Swaps in a nanobody designed against Paenibacillus Hfq

The target is the RNA-binding protein Hfq from Paenibacillus.

Target sequence: MAPTKAELIQDRRLNTLRKNRAICTIIIMNGARIKGTIDAFDKFVVLIRESKSKQYLIYKHAISTIVTDTAVEFDS

Starting nanobody, numbered sequentially along the chain: QVQLQESGGGLVQAGGSLRLSCAASGTTISFKIVGWYRQAPGKEREFVATIFIVGNTEYADSVKGRFTISRDNAKNTVYLQMNSLKPEDTAVYYCAVSEFGYGKSEEDFDYWGQGTQVTVSS

Modelled complex:
């Protein structure tokens, strides 16, 4: 299954955040906030690391918002 | 340094089975995308199977129902169980690993193994 244009833009942004080890906050649809850096992602999930000992696996369909703590630019 | 080592290839009669292993070192394969590709002589490398971060799988149409990809995190190894083998399955089989992407294109994978030969005699 090929990704939509919106999915490609989202994946490019996620990869920029991962490559740069940018601190971000993922907000879940239930309102929970998870702050950390992105270790990995695929078409289904994002792995965000809060600390050396704590990593969250978040299903993409449960994500409401991703907030970056620093401005991050990417090329489309 | 990430290294992937395939094993389990060999010569088998049509209708037989083989299980390929892809052992990783220098990284863990848990929570990563792992794929199998194959290349027959004179042909382009083609997608075979992918296992995603949480265990979802996808297969090429030519192997659906015959091949099964699986992951053993404790052994840091991914397997390809190949059943009902056909002569057209003859190829060098490669495993590959990535931390991101959709898992169907060679460009999605960062690290590749050296390959293991599978030969299916008629």
């Amino acid at each position: 299954m090929a990704p939509t244009k919106a999915e490609l833009i989202q994946d490019r942004r996620l990869n920029t955040l991962r490559k740069n080890r940018a601190i971000c906050t993922i907000i879940i649809m239930n309102g929970a906030r998870i702050k950390g850096t992105i270790d990995a992602f695929d078409k289904f999930v994002v792995l965000i690391r809060e600390s050396k000992s704590k990593q969250y696996l978040i299903y993409k369909h449960a994500i409401s918002t991703i907030v970056t703590d620093t401005a991050v630019e990417f090329d489309s | 340094q990430v290294q992937l080592q395939e094993s389990g290839g060999g010569l088998v009669q049509a209708g037989g089975s083989l299980r390929l292993s892809c052992a990783a070192s220098g990284t863990t394969i848990s929570f990563k995308i792992v794929g199998w590709y194959r290349q027959a002589p004179g042909k382009e490398r083609e997608f075979v199977a992918t296992i995603f971060i949480v265990g979802n799988t996808e297969y090429a149409d030519s192997v659906k129902g015959r091949f099964t990809i699986s992951r053993d995190n404790a052994k840091n190894t991914v397997y390809l169980q190949m059943n009902s083998l056909k002569p057209e399955d003859t190829a060098v089989y490669y495993c590959a690993v990535s931390e991101f992407g959709y898992g169907k294109s060679e460009e999605d994978f960062d690290y590749w193994g050296q390959g293991t030969q599978v030969t299916v005699s008629s």

All structures and binding effects described here are computed predictions, not laboratory measurements.

1. The model's verdict on E99G is essentially unaltered binding. In the binder's CDR3, Glu99 forms a salt bridge with the target's Arg18 and a backbone hydrogen bond with its Phe41. Glycine gives up the bridge but keeps the backbone bond, which suggests that the charge pair adds little overall. The starting design remains the incumbent, the best so far.

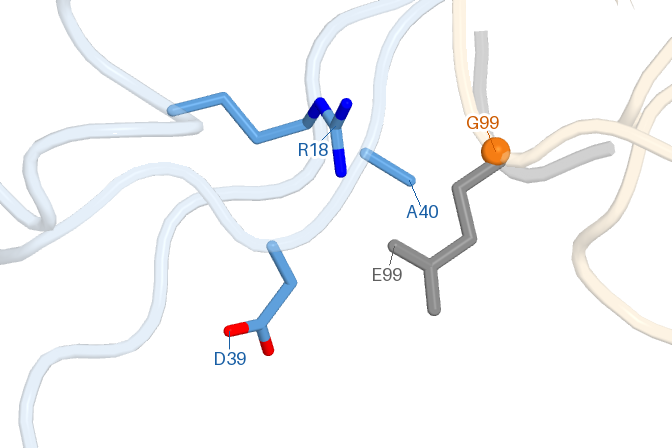
E99G near the target's Arg18, Asp39 and Ala40, with the old side chain in gray, the new one in orange and target residues in blue. Here and below, any dashes link polar atoms that lie close in one sampled model; some don't hold up in repeat predictions, and the text doesn't count them.

2. With I33H and E99M together, predicted affinity decreases. The binder's Ile33, in CDR1, rests against the target's Asp42, while Glu99 pairs with the target's Arg18. The variant cannot be placed reliably on the target, so its contacts are unknown and neither swap can be singled out. Both are dropped.

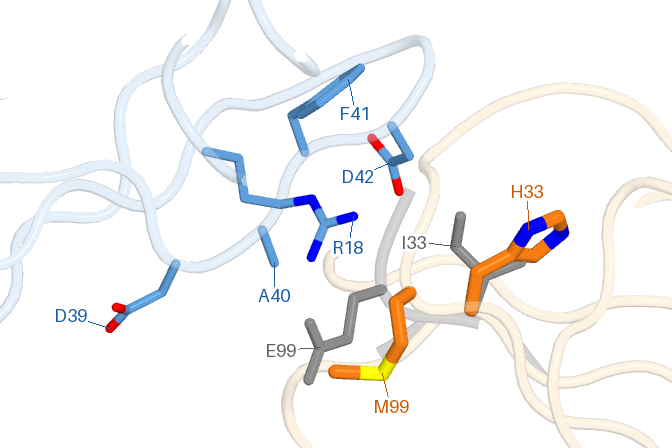
I33H and E99M, laid onto the earlier design's pose, near the target's Arg18, Phe41 and Asp42.

3. E58G roughly matches the incumbent in the predictions. The binder's Glu58, in CDR2, makes a salt bridge with the target's Lys43, whereas glycine makes no lasting contact. Charged groups pay a price for leaving water, which may explain why this bridge is dispensable. With nothing gained, Glu58 stays.

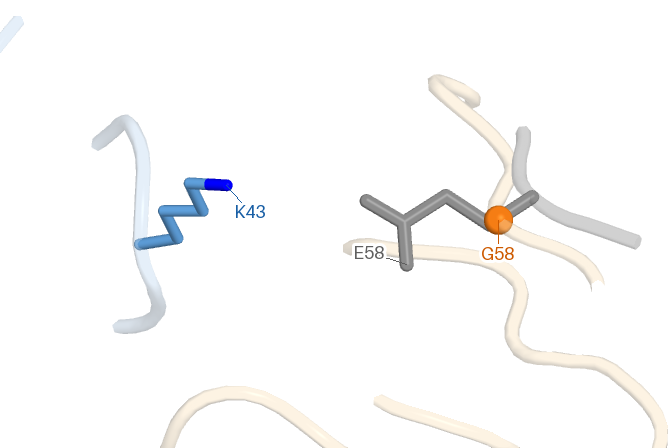
E58G beside the target's Lys43.

4. When the binder takes on F52L, the result is a predicted improvement in binding. Phe52, in CDR2, lies against the target loop of Asp42, Lys43 and Phe44. Leucine keeps Asp42 and Phe44 but no longer touches Lys43. A smaller, more flexible hydrophobic side chain may fit this loop more comfortably than a rigid ring. This design becomes the incumbent.

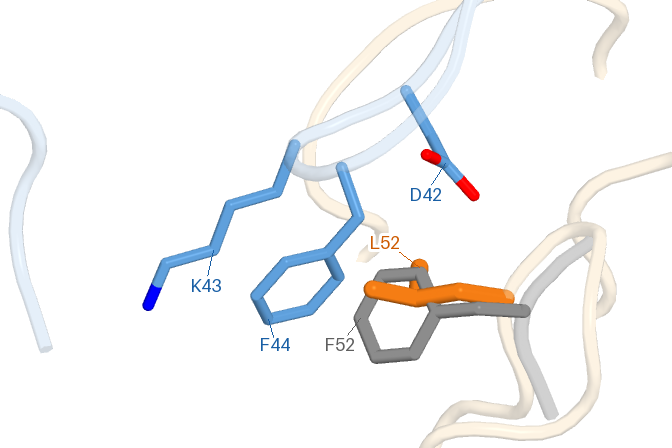
F52L against the target's Asp42, Lys43 and Phe44.

5. If G101L goes ahead, the incumbent is expected to remain the better binder. Position 101, in CDR3, keeps its backbone hydrogen bond to the target's Phe41, but the leucine side chain adds no contact. Next door, the binder's Tyr102 loses a hydrogen bond to the target's Asp11 and its contact with Lys43. The added bulk probably shifts the loop, so Gly101 is retained.

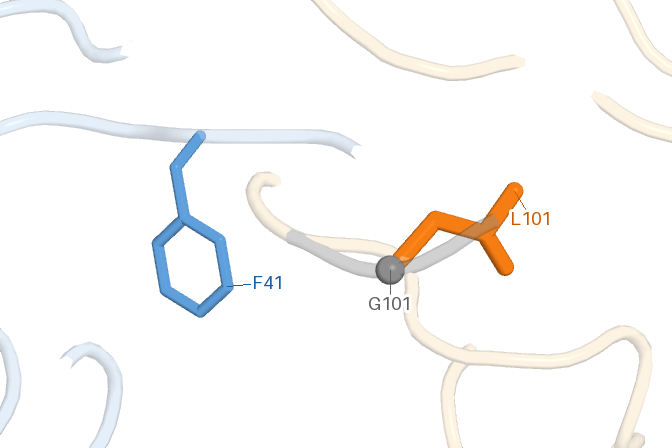
G101L beside the target's Phe41.

6. With E99T, the binder is predicted to hold the target more tightly. Threonine trades the salt bridge to the target's Arg18 for a hydrogen bond, keeps the backbone bond to Phe41 and gains contact with Ala40. Its hydroxyl and methyl groups seem to suit a site that is partly polar and partly hydrophobic, offering something that neither glutamate nor glycine does. Thr99 is carried forward.

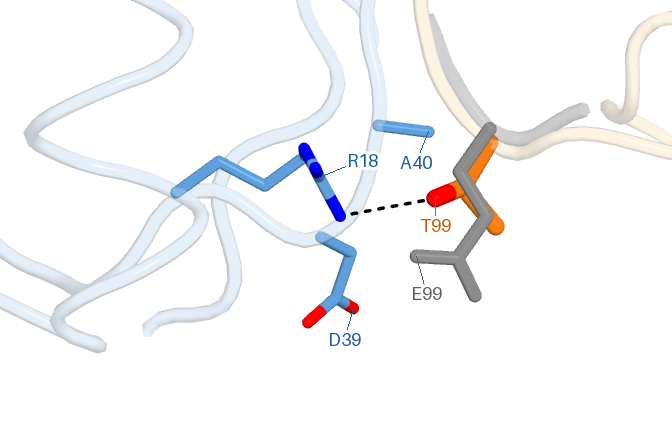
E99T near the target's Arg18, Asp39 and Ala40.

7. For T28S with L52F, the model reports impaired binding. The binder's residue 28, in CDR1, has no stable target contact in either form. Restoring Phe52 recovers contact with the target's Lys43, but the binder's Tyr102 loses its hydrogen bond to the target's Asp11. The result agrees with the preference for leucine in design 4, although T28S may also contribute. Neither swap is kept.

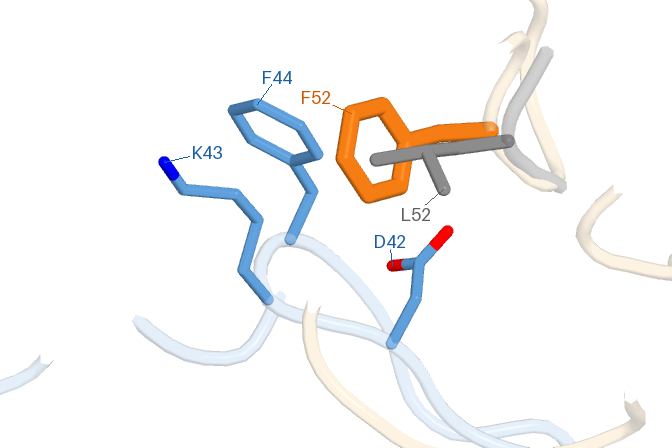
L52F against the target's Asp42, Lys43 and Phe44.

8. In the I53L and T99E variant, computed affinity falls sharply. Like isoleucine, the binder's Leu53 in CDR2 touches the target's Ala40, Phe41, Asp42 and Val45 and makes a backbone hydrogen bond to Asp42. However, the binder's neighbouring Val54 loses the target's Val45. Glu99 regains the Arg18 salt bridge and gives up Ala40. Undoing design 6 probably explains part of the fall, and leucine's different branching may add to it. The incumbent stands.

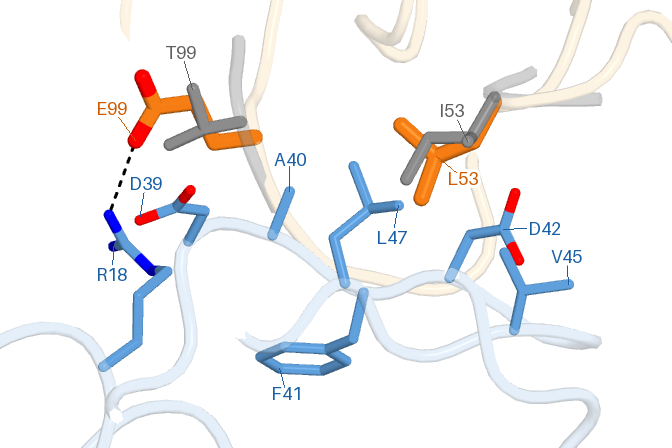
I53L and T99E near the target's Arg18, Ala40, Phe41, Asp42 and Val45.

9. The CDR3 pair F100G and Y102R outperforms the incumbent in the model. Phe100 lies against the target's Asn15, Arg18 and Phe41, while glycine only grazes the latter two. Arg102 keeps tyrosine's contact with the target's Pro3 and replaces the hydrogen bond to Asp11 with a salt bridge, though it sits near the positive Lys43 and Lys60. The bridge may outweigh that repulsion, or glycine may let the loop settle. The effects cannot be separated, and both swaps join the incumbent.

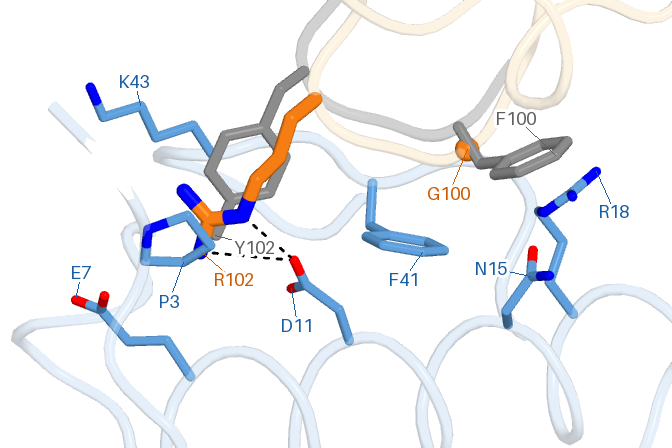
F100G and Y102R near the target's Pro3, Asp11, Asn15, Arg18, Phe41 and Lys43.

10. Were the binder to adopt F31W and R102L, the expected result would be a large loss of binding. In CDR1, tryptophan touches the target's Leu47 and Leu57 just as phenylalanine does. Leu102 touches only the target's Lys43, losing Pro3 and the Asp11 salt bridge. The contacts point toward position 102, though a cost from the larger ring cannot be excluded. Both swaps are discarded.

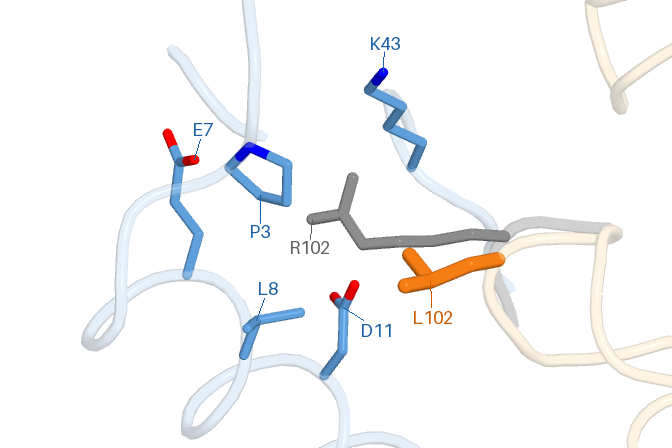
R102L near the target's Pro3, Asp11 and Lys43.

11. If L52N and G100Q go ahead, the incumbent is predicted to be by far the better binder. Asparagine puts a polar amide where the binder's Leu52 meets the target's Asp42 and Phe44, and glutamine adds bulk near the target's Arg18 and Phe41. Losing hydrophobic contact with Phe44 is a plausible cost, but the model finds no dependable arrangement of the complex in which to check. The incumbent is unchanged.

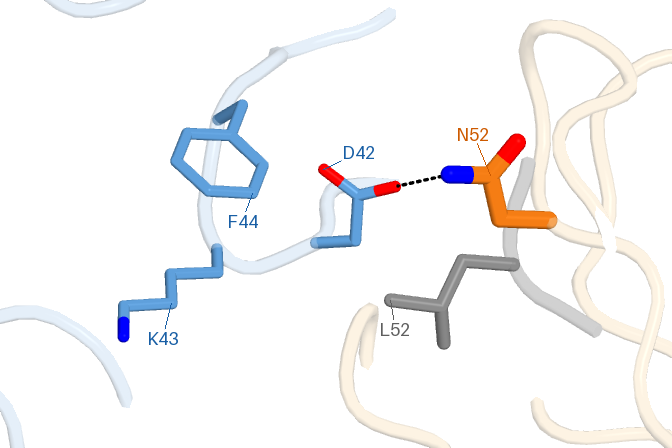
L52N near the target's Asp42, Lys43 and Phe44.

12. With K104R and D108E, the binder grips the target more tightly in the model. Both CDR3 swaps preserve charge, and neither position has a persistent target contact before or after. Elsewhere, the binder's Leu52 now reaches the target's Lys43. The contacts do not really explain the gain, which may come indirectly through loop shape. Both swaps are carried forward.

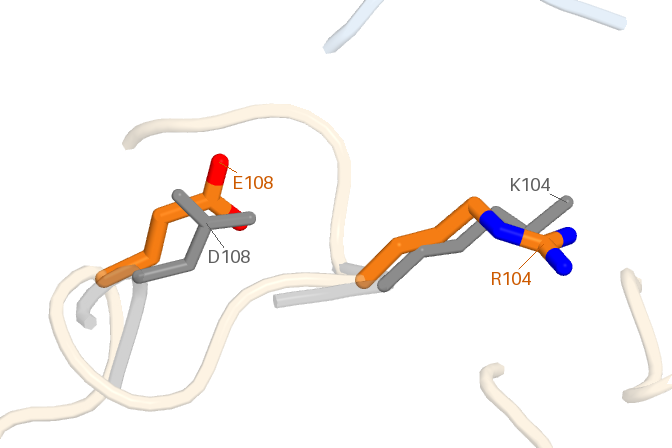
K104R and D108E, with no target residue close enough to be drawn.

13. Model output for T99D with R102Y shows greatly impaired binding. Asp99 lies against the target's Arg18 and forms a salt bridge with it, but loses Ala40. Tyr102 still touches the target's Pro3 and Lys43, with a hydrogen bond to Asp11 in place of the salt bridge. The binder's Leu52 also loses Lys43. The blame cannot be divided, but an acid at 99 again offers no evident advantage. Thr99 and Arg102 stay.

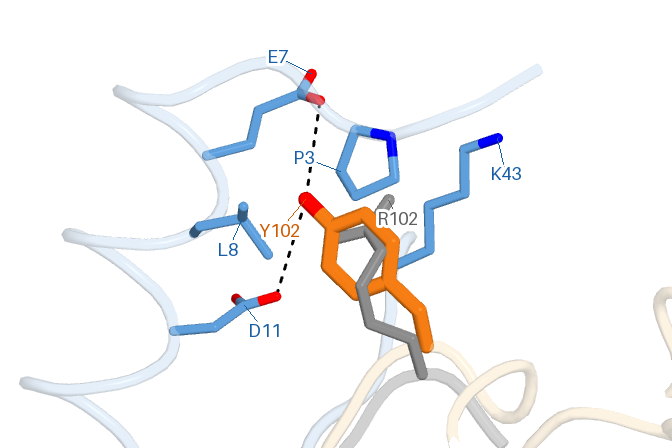
R102Y near the target's Pro3, Asp11 and Lys43.

14. For the N56D and R102G variant, predicted affinity decreases. The binder's residue 56, in CDR2, touches the target's Phe44 as either asparagine or aspartate. Gly102 loses all that arginine does at the target's Pro3, Asp11 and Lys43. That loss seems the likelier cause, although the new negative charge at 56 is not tested alone. Neither swap is adopted.

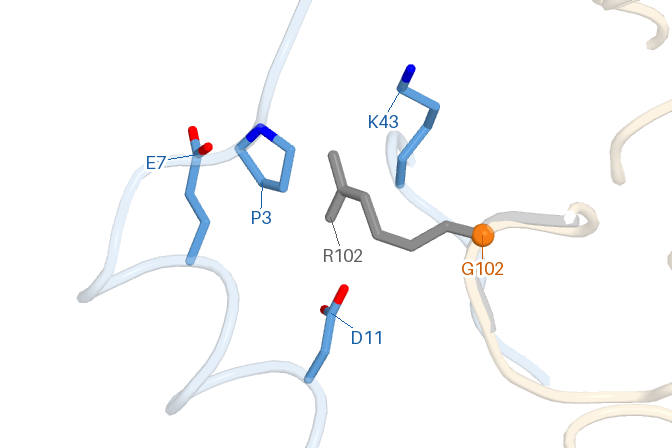
R102G near the target's Pro3, Asp11 and Lys43.

15. G101R falls far short of the incumbent in the predictions. Arginine reaches the target's Asn15 and Phe41, but the backbone hydrogen bond to Phe41 disappears. The binder's Arg102 gains a salt bridge with the target's Glu7 and moves away from Lys60, while its Leu52 loses Lys43. As with leucine here, a side chain appears to disturb the loop, and the new contacts do not compensate. Gly101 remains.

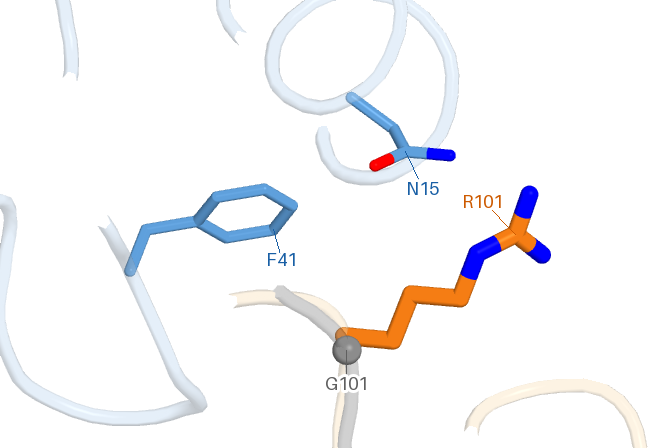
G101R beside the target's Asn15 and Phe41.

16. Were the binder to take on F31L, the model would expect little change in binding. In the incumbent, Phe31 touches the target's Leu57, whereas leucine touches Leu47 instead. One hydrophobic contact replaces another, suggesting that this patch does not require an aromatic ring. The incumbent keeps Phe31.

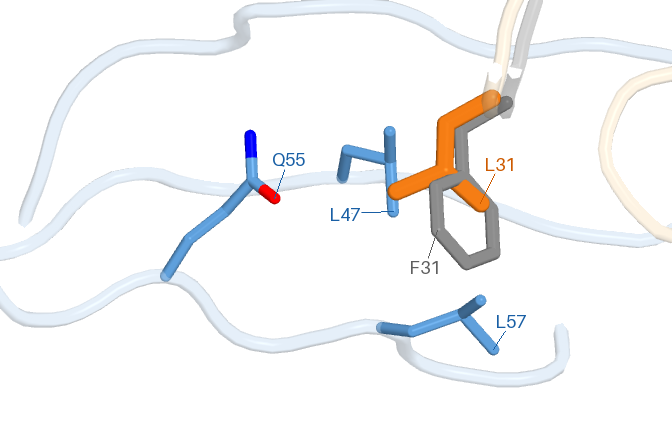
F31L near the target's Leu47, Gln55 and Leu57.

17. If I53R goes ahead, the incumbent is expected to bind far better. The binder's Ile53 nestles among the target's Ala40, Phe41, Asp42 and Val45, and the arginine variant has no trustworthy modelled complex. Although Asp42 might look like a partner for a positive charge, the site is largely hydrophobic and probably cannot accommodate a long, charged side chain. Ile53 is retained.

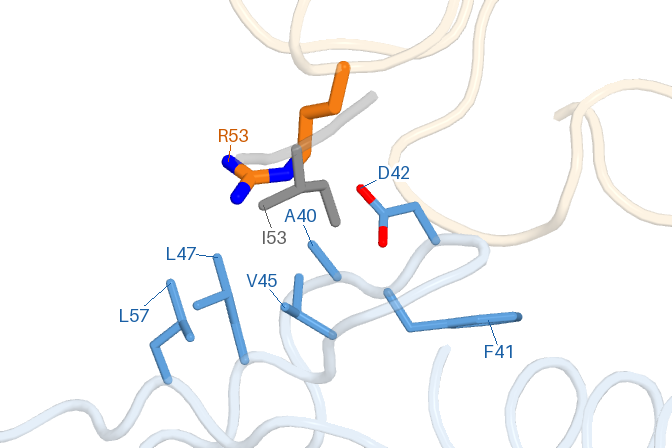
I53R near the target's Ala40, Phe41, Asp42 and Val45.

18. With I53L and G101N, the binder is predicted to hold the target more loosely. Both positions keep their contacts, including the backbone bonds to the target's Asp42 and Phe41. The binder's Arg102 gains a backbone hydrogen bond to the target's Lys43, and its Glu108 gains a hydrogen bond to Asn15. Meanwhile, the binder's Phe31, Leu52 and Val54 lose the target's Leu57, Lys43 and Val45, respectively. The Val45 loss echoes design 8, hinting that Leu53 unsettles its neighbour, but neither swap is isolated. Both are dropped.

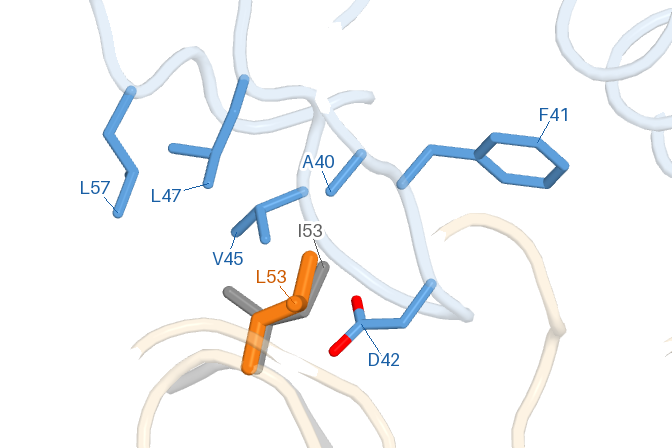
I53L near the target's Ala40, Phe41, Asp42 and Val45.

The best design overall is design 12, which carries F52L, E99T, F100G, Y102R, K104R and D108E. It is predicted to bind far better than the starting nanobody, and its interface is modelled with confidence.

Final sequence: QVQLQESGGGLVQAGGSLRLSCAASGTTISFKIVGWYRQAPGKEREFVATILIVGNTEYADSVKGRFTISRDNAKNTVYLQMNSLKPEDTAVYYCAVSTGGRGRSEEEFDYWGQGTQVTVSS

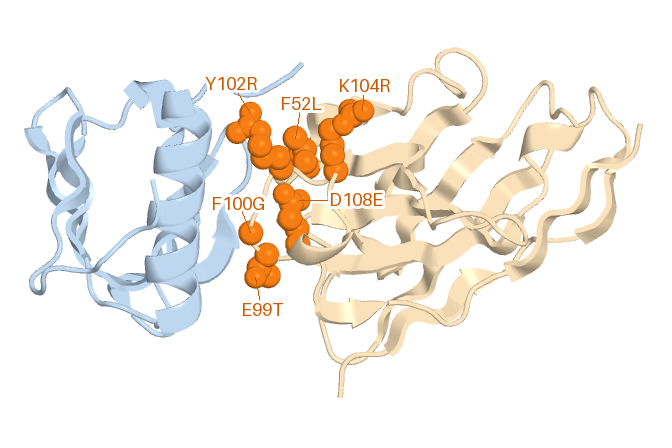
The whole final complex, with the target in pale blue, the binder in pale orange and side chains that differ from the start as orange spheres.

The predictions favor a binder that holds the target's stretch from Ala40 to Val45 through close hydrophobic fit and backbone hydrogen bonds. In CDR2, that means leucine at 52 against the target's Asp42 to Phe44, and isoleucine at 53, with Val54 covering the target's Val45 and Leu57. In CDR1, either phenylalanine or leucine serves at 31.

In CDR3, the model prefers threonine at 99, bridging the target's Arg18 and Ala40, and glycine at 101, bonded through its backbone to Phe41. It also favors arginine at 102, paired with the target's Asp11, although that residue is only ever changed alongside another. Gly100, Arg104 and Glu108 belong to favorable pairs, with no individual benefit established.

The predictions argue against side chains at 101, arginine at 53 and, less certainly, leucine at 53, a polar residue at 52 or an uncharged one at 102. They give little reason to chase salt bridges to the target's Arg18 or Lys43, and they favor no added contact that comes at the expense of the existing fit.